Substitutions in a nanobody modelled against a DUF5675 domain-containing protein

The target was a DUF5675 domain-containing protein from Bacteroidota: MELELTRTVKTNTSTIGELKINGVFECFILEDRDRGLKQSMTISELTELKVRTRTAIPSGRYEIVISFSQRFQKMLPLLLNVPAFEGIRIHPGNTDADTEGCLLPGKNKAPDMVTNSRVAFKTLFEKIQVAMQREKLFITIS

The starting binder was a nanobody, numbered here sequentially along its chain: EVQLVESGGGLVQAGGSLRLSCVASGIGANLDIMAWYRQPPGNERDWVATIYATFTYYADSVKGRFTVSRDNAKNTLYLQMNSLEPEDTATYYCWDQWDEIWGQGTLVTVSS

Computed backbone of the complex, before any changes:
Amino acid sequence: MELELTRTVKTNTSTIGELKINGVFECFILEDRDRGLKQSMTISELTELKVRTRTAIPSGRYEIVISFSQRFQKMLPLLLNVPAFEGIRIHPGNTDADTEGCLLPGKNKAPDMVTNSRVAFKTLFEKIQVAMQREKLFITIS
Amino acid sequence: EVQLVESGGGLVQAGGSLRLSCVASGIGANLDIMAWYRQPPGNERDWVATIYATFTYYADSVKGRFTVSRDNAKNTLYLQMNSLEPEDTATYYCWDQWDEIWGQGTLVTVSS
């Protein structure tokens, strides 16, 4: 399963993108501010650009797994091997204050936020769970 | 719709054991991620254990004493509780993460 996140609306506070699954639009994704981080950068380069808790993860391609989150005390999607970041998950949340580098799905978008995040997350998580029984999942962020 | 029914609760002396069961039923149930929570009297609901595929996860307070397992043929989730302490007294709830459905709960009382 290939997830494609295209970052389309960028502000000084947040980033909103469009998530597609196998080329078909699924939902919007809210992230922290895009500061131009790329997966190909060194850890030193990433650390100089990163503002803790207020920076979108580097653009690139990441494997997704389902794992237990101590923060949320439940199973959530996790992006593997995100350089300079740990614990980057897809989870519900409507505003940039909820992100801390994570990806927040929403049915609709508004300035610096998404709406109906719990509904969008549930639909997305169902598709991730079904697909993980049969194949590896990857997200490409650009 | 998914329905969850817990059973096996009761009164047990400290140091004793109980096995809780949670039977899941319903059309279209996705039971890949299941959990046990508990609500002590007068307190909020606390996480106890989670099972996903062959992976199990435990709260620190129960690790080494409780074991979560399941029988997929019977759509049944189990919680084996050993070395019970009075602090384990609570209503125990089964939870289906996918559907966000709770069971009705089963009361466990541990006497000293």

Every structure and effect on binding was computed rather than measured.

The first trial, p.Thr50Tyr/p.Tyr57Ser, replaced two binder CDR2 residues that lay against target Phe68 and Met75. The variant ranked far lower than the starting design, which remained the incumbent. No reliable binding pose emerged. Tyrosine may have crowded position 50, while serine would have offered this hydrophobic patch little cover.

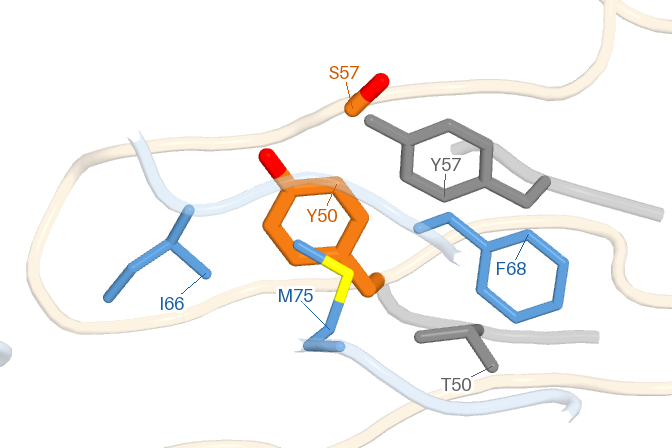
The p.Thr50Tyr/p.Tyr57Ser substitutions, with old side chains in gray, new ones in orange, and target Ile66, Phe68 and Met75 in blue. Each close-up shows one of several predicted models, with close polar atoms joined by dashes; a bond that most other predictions lack is treated as absent in the text.

In the second trial, p.Tyr52Phe/p.Asp99Leu altered a tyrosine resting on target Ile66 and Met75 and an aspartate that grazed target Lys122. The calculation disfavored the pair and could not place the variant with confidence. Either the lost hydroxyl or the lost negative charge could have been responsible.

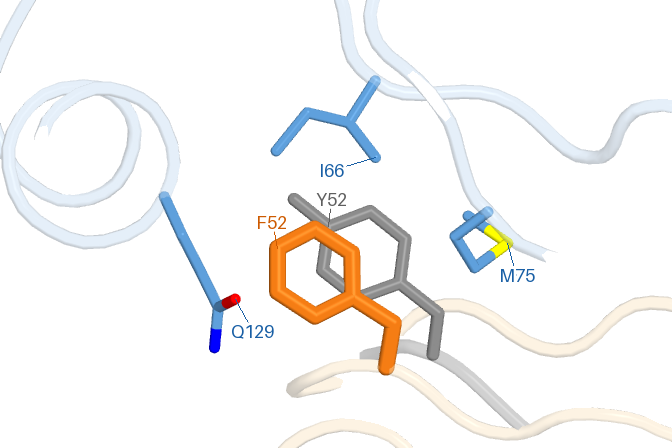
The p.Tyr52Phe substitution beside target Ile66, Met75 and Gln129.

The third trial was p.Thr50Met/p.Tyr57Leu/p.Gln97Leu. Binder Thr50 and Tyr57 touched target Phe68 and Met75, while Gln97 in CDR3 lay against target Lys74 and Met75 and hydrogen-bonded to the latter's backbone. Predicted affinity fell sharply, and the pose was uncertain. A leucine side chain cannot make that hydrogen bond, although the CDR2 changes may also have contributed.

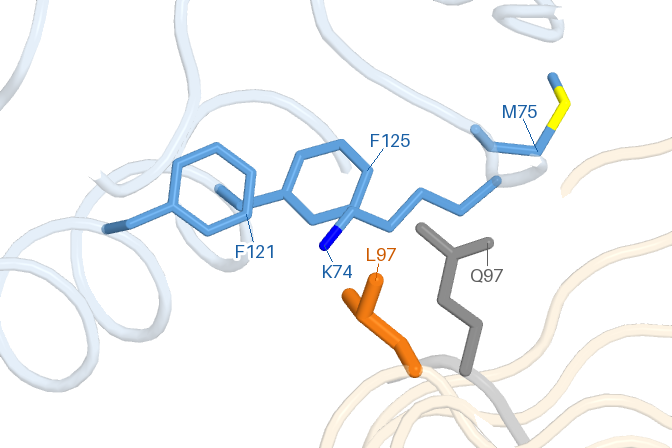
The p.Gln97Leu substitution among target Lys74, Met75, Phe121 and Phe125.

The fourth trial, p.Ile33Phe/p.Thr50Asp/p.Tyr57Val, changed the same CDR2 pair along with a CDR1 isoleucine that contacted target Met75 and Phe125. This variant ranked far lower and had no dependable pose. One plausible cost was placing a charged aspartate against a nonpolar surface.

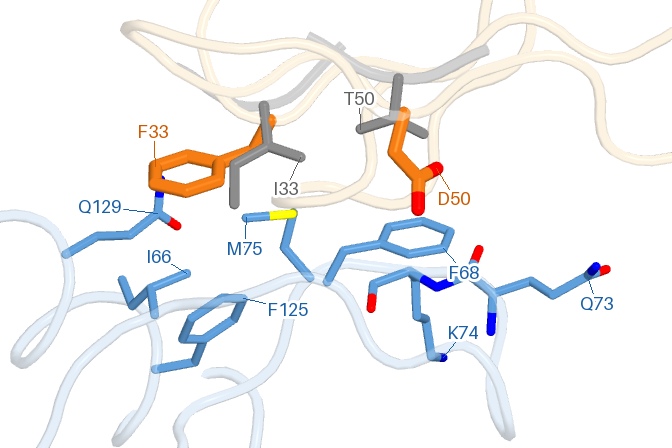
The p.Ile33Phe/p.Thr50Asp substitutions, overlaid on the earlier pose, near target Phe68, Met75 and Phe125.

The fifth trial introduced p.Leu31Ile/p.Ile33Leu/p.Tyr52Phe. In the binder, Leu31 had no persistent contact, Ile33 touched target Met75 and Phe125, and Tyr52 touched target Ile66 and Met75. The modelled interface improved, and the variant became the incumbent.

The binder settled into a different pose. Its Leu33 retained the contact with target Phe125, while its Phe52 met target Phe125 and Gln129 and formed a backbone hydrogen bond to the latter. Binder Glu100 gained a salt bridge to target Lys74, whereas binder Thr50 and Tyr57 left target Phe68. The new contacts probably outweighed those lost. Since p.Tyr52Phe had also appeared in the disfavored second trial, the accompanying substitutions evidently mattered.

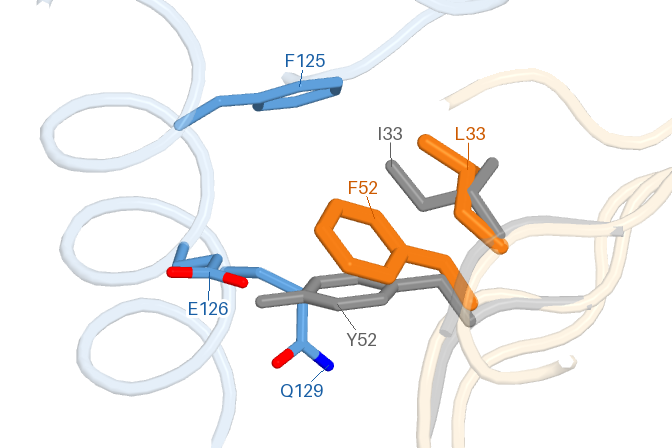
The p.Ile33Leu/p.Tyr52Phe substitutions near target Phe125, Glu126 and Gln129, with the old binder overlaid on the new pose.

The sixth trial, p.Phe52His/p.Glu100Trp, replaced the ring on target Phe125 and Gln129 and the glutamate paired with target Lys74 and Arg118. It was strongly disfavored by the calculation, which yielded no convincing pose. Tryptophan cannot form those salt bridges, and the more polar histidine may have been a poorer partner for target Phe125.

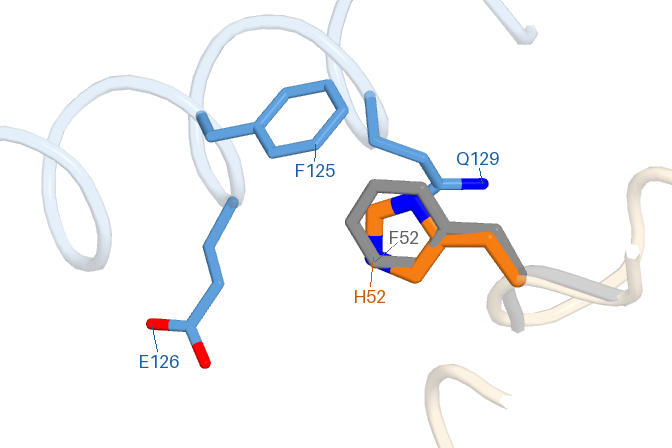
The p.Phe52His substitution, overlaid on the earlier pose, beside target Phe125, Glu126 and Gln129.

In the seventh trial, p.Phe55Leu/p.Gln97Val exchanged a phenylalanine lying on target Met132 and Gln133 and the glutamine bonded to the backbone of target Met75. Predicted affinity fell steeply. The binder could not be positioned reliably, possibly because valine lacks both the reach and the amide of glutamine.

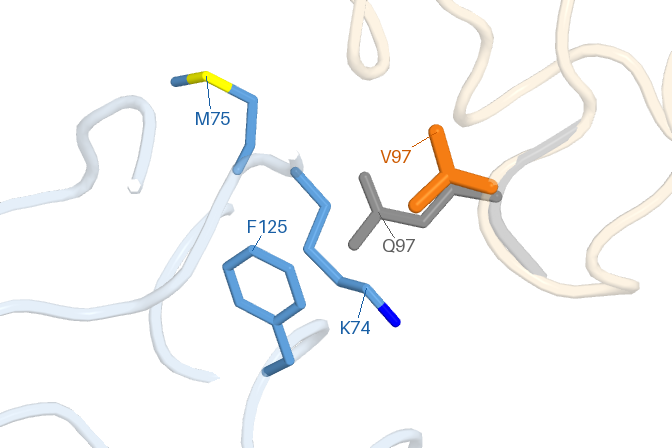
The p.Gln97Val substitution, overlaid on the earlier pose, with target Lys74, Met75 and Phe125.

The eighth trial, p.Asn30Ser/p.Ala53Gly/p.Asp99Glu, involved the binder's periphery: Asn30 brushed target Lys122, Ala53 brushed target Gln129 and Gln133, and Asp99 had no stable partner. The variant ranked higher and was carried forward. Of the new residues only Gly53 made even a marginal contact, with target Gln129, and binder Asp32 now sat near the similarly charged target Glu126. These contacts did not explain the gain.

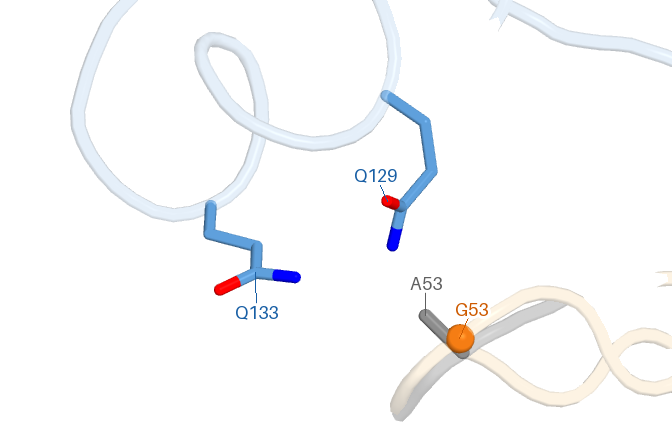
The p.Ala53Gly substitution next to target Gln129 and Gln133.

The ninth trial combined p.Thr50Trp/p.Thr54Leu/p.Gln97Phe. Binder Thr50 touched target Met75, binder Thr54 hydrogen-bonded to target Gln133, and binder Gln97 engaged target Lys74 and the Met75 backbone. The combination ranked far below the incumbent, with no trustworthy pose. Bulky hydrophobic side chains probably sacrificed both hydrogen bonds and may have crowded the interface.

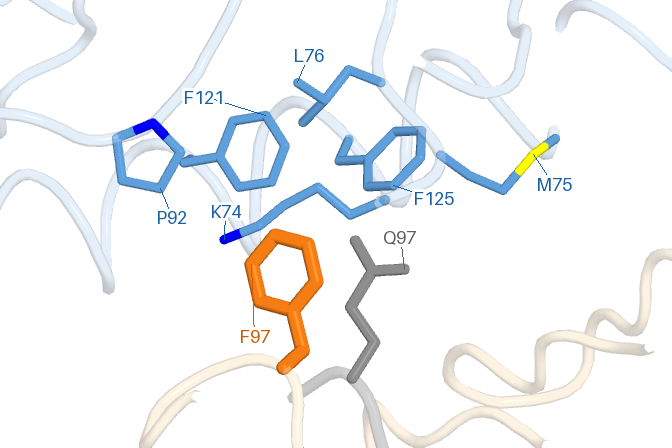
The p.Gln97Phe substitution amid target residues including Lys74, Met75, Phe121 and Phe125.

The tenth trial, p.Phe52Met/p.Tyr57Leu/p.Trp95Tyr, changed three binder aromatics: Phe52 on target Phe125 and Gln129, Tyr57 on target Ile66 and Met75, and Trp95 on target Lys74. The modelled interface deteriorated. The methionine reached target Ile66 and Gln129 but lacked the Phe125 contact and the backbone hydrogen bond, the leucine kept only target Met75, and the tyrosine scarcely reached target Lys74. Gains elsewhere apparently did not make up for the broad ring surfaces lost.

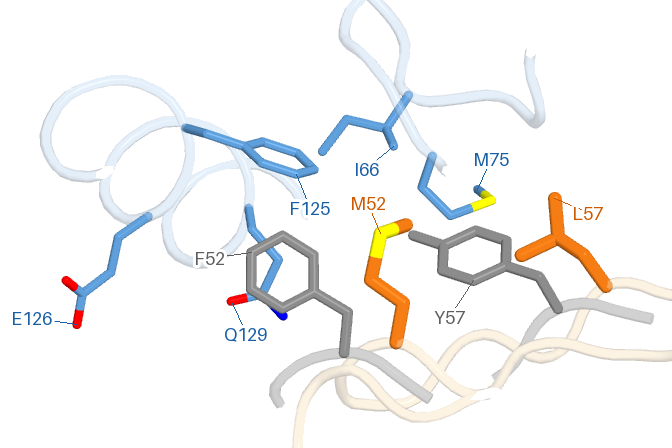
The p.Phe52Met/p.Tyr57Leu substitutions with target Ile66, Met75, Phe125 and Gln129.

In the eleventh trial, p.Asp32Ser/p.Phe55Gln replaced the aspartate near target Glu126 and the phenylalanine on target Met132 and Gln133. Predicted affinity rose, making this variant the incumbent. The serine only grazed target Glu126, and the glutamine only grazed target Gln129. Relief of charge repulsion was a likely reason, though neither substitution was tested alone. The ring at binder position 55 appeared dispensable here, which cast further suspicion on p.Gln97Val in the seventh trial.

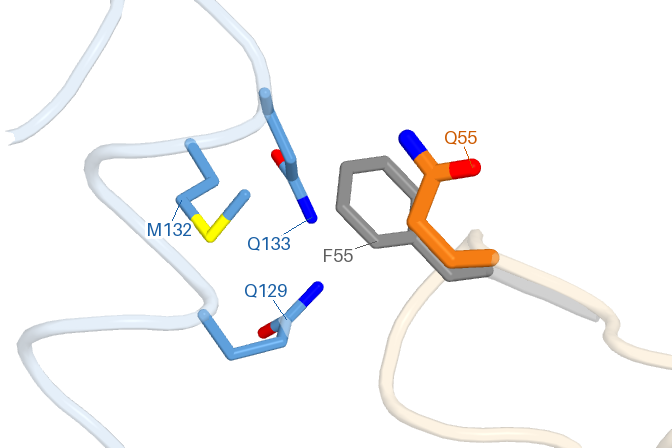
The p.Phe55Gln substitution beside target Gln129, Met132 and Gln133.

The twelfth trial was p.Met34Leu/p.Trp98Asp. Binder Met34 made no lasting contact, whereas binder Trp98 spanned Phe121, Lys122, Phe125 and Glu126 on a target helix. The calculation strongly disfavored the variant. The leucine stayed out of contact, and the aspartate only skimmed the helix. The pose shifted, moving binder Phe52 from target Phe125 and Gln129 to Met75. A small acid was probably a poor substitute for an indole on a surface bearing two phenylalanines and a glutamate.

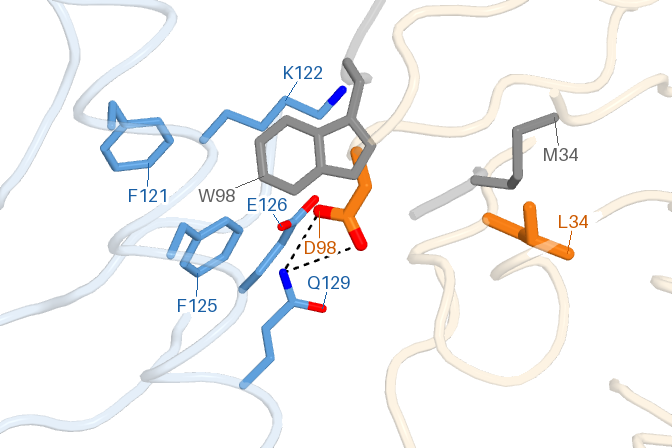
The p.Met34Leu/p.Trp98Asp substitutions with target Phe121, Lys122, Phe125 and Glu126.

The thirteenth trial, p.Gln55Phe/p.Gln97Asn/p.Trp98Phe, changed a glutamine just within reach of target Gln129, the glutamine bonded to target Met75, and the tryptophan on the helix. It ranked far lower, and its pose was unresolved. Both CDR3 substitutions kept their chemical class while shrinking, suggesting that reach and size mattered as well as chemistry.

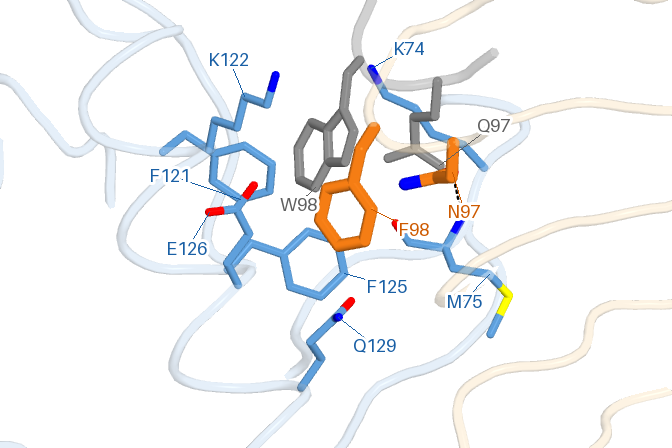
The p.Gln97Asn/p.Trp98Phe substitutions near target Lys74, Met75, Phe121 and Phe125.

In the fourteenth trial, p.Trp98Gln/p.Glu100Tyr replaced that same tryptophan and the glutamate bridging target Lys74 and Arg118. The modelled interface deteriorated severely. The glutamine hydrogen-bonded to target Glu126, Gln129 and the Lys122 backbone, and the tyrosine leaned on target Arg118, but both salt bridges were gone. In the altered pose, binder Phe52 left target Phe125 and binder Tyr37 lost its bond to the backbone of target Gln73. The new hydrogen bonds seemingly could not replace aromatic packing and charge pairing.

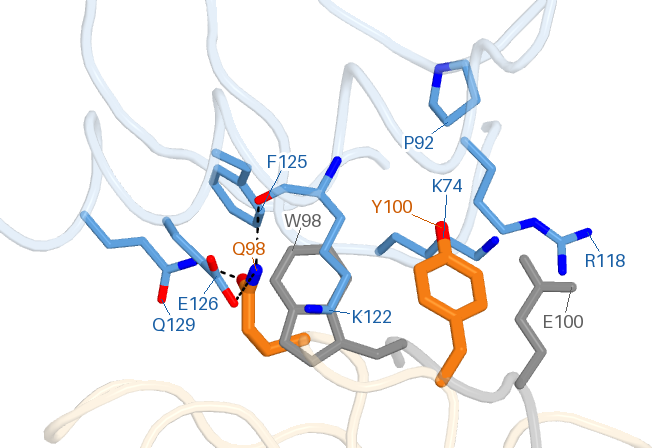
The p.Trp98Gln/p.Glu100Tyr substitutions with target Lys74, Arg118, Lys122, Glu126 and Gln129.

The fifteenth trial, p.Gly28Ile/p.Ala29Ser, concerned two CDR1 residues without consistent target contacts. Predicted affinity fell by a wide margin. Neither new residue engaged the target, yet the binder moved: its Ile31 met target Val130 and Gln133, its Phe52 left target Phe125, and its Thr54 lost the bond to target Gln133. The effect was presumably indirect, perhaps because glycine permitted a loop shape that isoleucine did not.

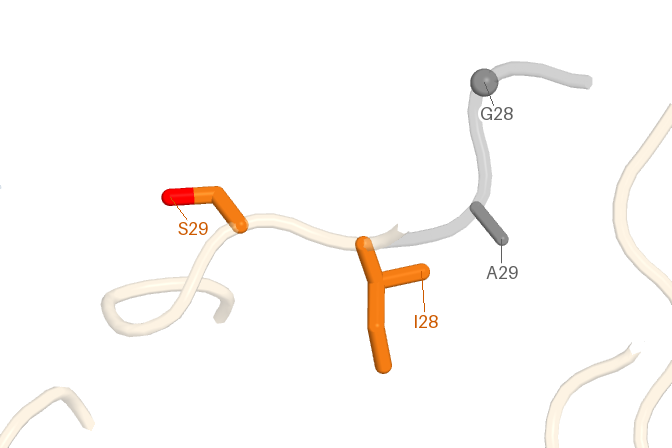
The p.Gly28Ile/p.Ala29Ser substitutions, with the old binder overlaid on the new pose and no target residue near enough to draw.

The sixteenth trial, p.Gln97Ile/p.Trp98Tyr/p.Glu100Asp, altered the CDR3 residues that respectively engaged the target's Met75 backbone, its helix, and its Lys74 and Arg118. The variant ranked far lower and gave no credible pose. Isoleucine lacks the amide, tyrosine is smaller than tryptophan, and aspartate may have been too short to reach both basic residues.

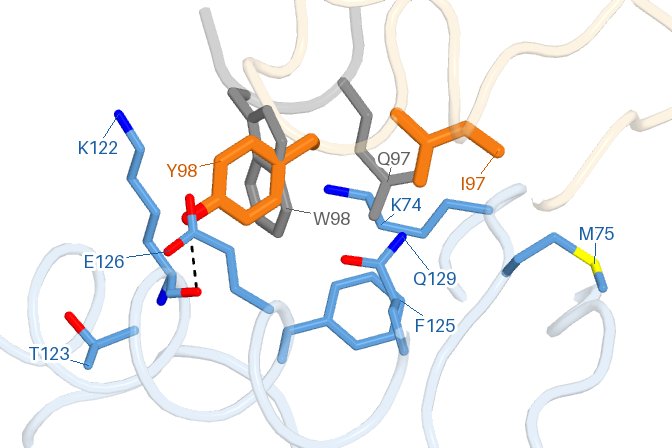
The p.Gln97Ile/p.Trp98Tyr substitutions near target Lys74, Met75, Lys122, Phe125 and Glu126.

The best design overall came from the eleventh trial and carried p.Asn30Ser/p.Leu31Ile/p.Asp32Ser/p.Ile33Leu/p.Tyr52Phe/p.Ala53Gly/p.Phe55Gln/p.Asp99Glu. It ranked far higher than the starting design, and its interface was predicted with moderate confidence.

Its sequence was: EVQLVESGGGLVQAGGSLRLSCVASGIGASISLMAWYRQPPGNERDWVATIFGTQTYYADSVKGRFTVSRDNAKNTLYLQMNSLEPEDTATYYCWDQWEEIWGQGTLVTVSS

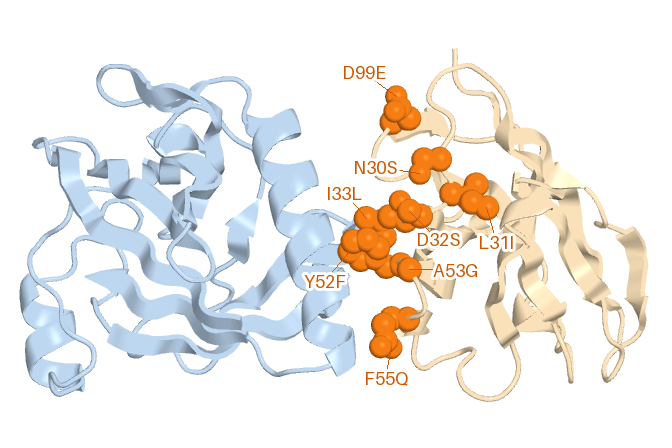
The whole final complex, with the target in pale blue, the binder in pale orange, and side chains that differ from the start as orange spheres.

Because substitutions were always made in groups, preferences at single positions remained inferences. In the binder's CDR3, the predictions favored a large aromatic, Trp98, across the target helix from Phe121 to Glu126; a long amide, Gln97, reaching the backbone of target Met75; and a long acid, Glu100, pairing with target Lys74 and Arg118. They also favored hydrophobic binder Leu33 and Phe52 against target Phe125. Binder Trp47, Thr50, Tyr57 and Trp95 covered target strand residues Phe68, Lys74 and Met75, while binder Tyr37 and Thr54 supplied hydrogen bonds to target Gln73 and Gln133, respectively.

The predictions disfavored every variant that replaced binder Gln97, Trp98 or Glu100, even conservatively, as well as those that put a larger or charged residue at position 50, removed the ring at 57, or changed Gly28 and Ala29 together. They favored keeping that core intact, with neutral polar side chains at binder positions 32 and 55 and no acid facing target Glu126.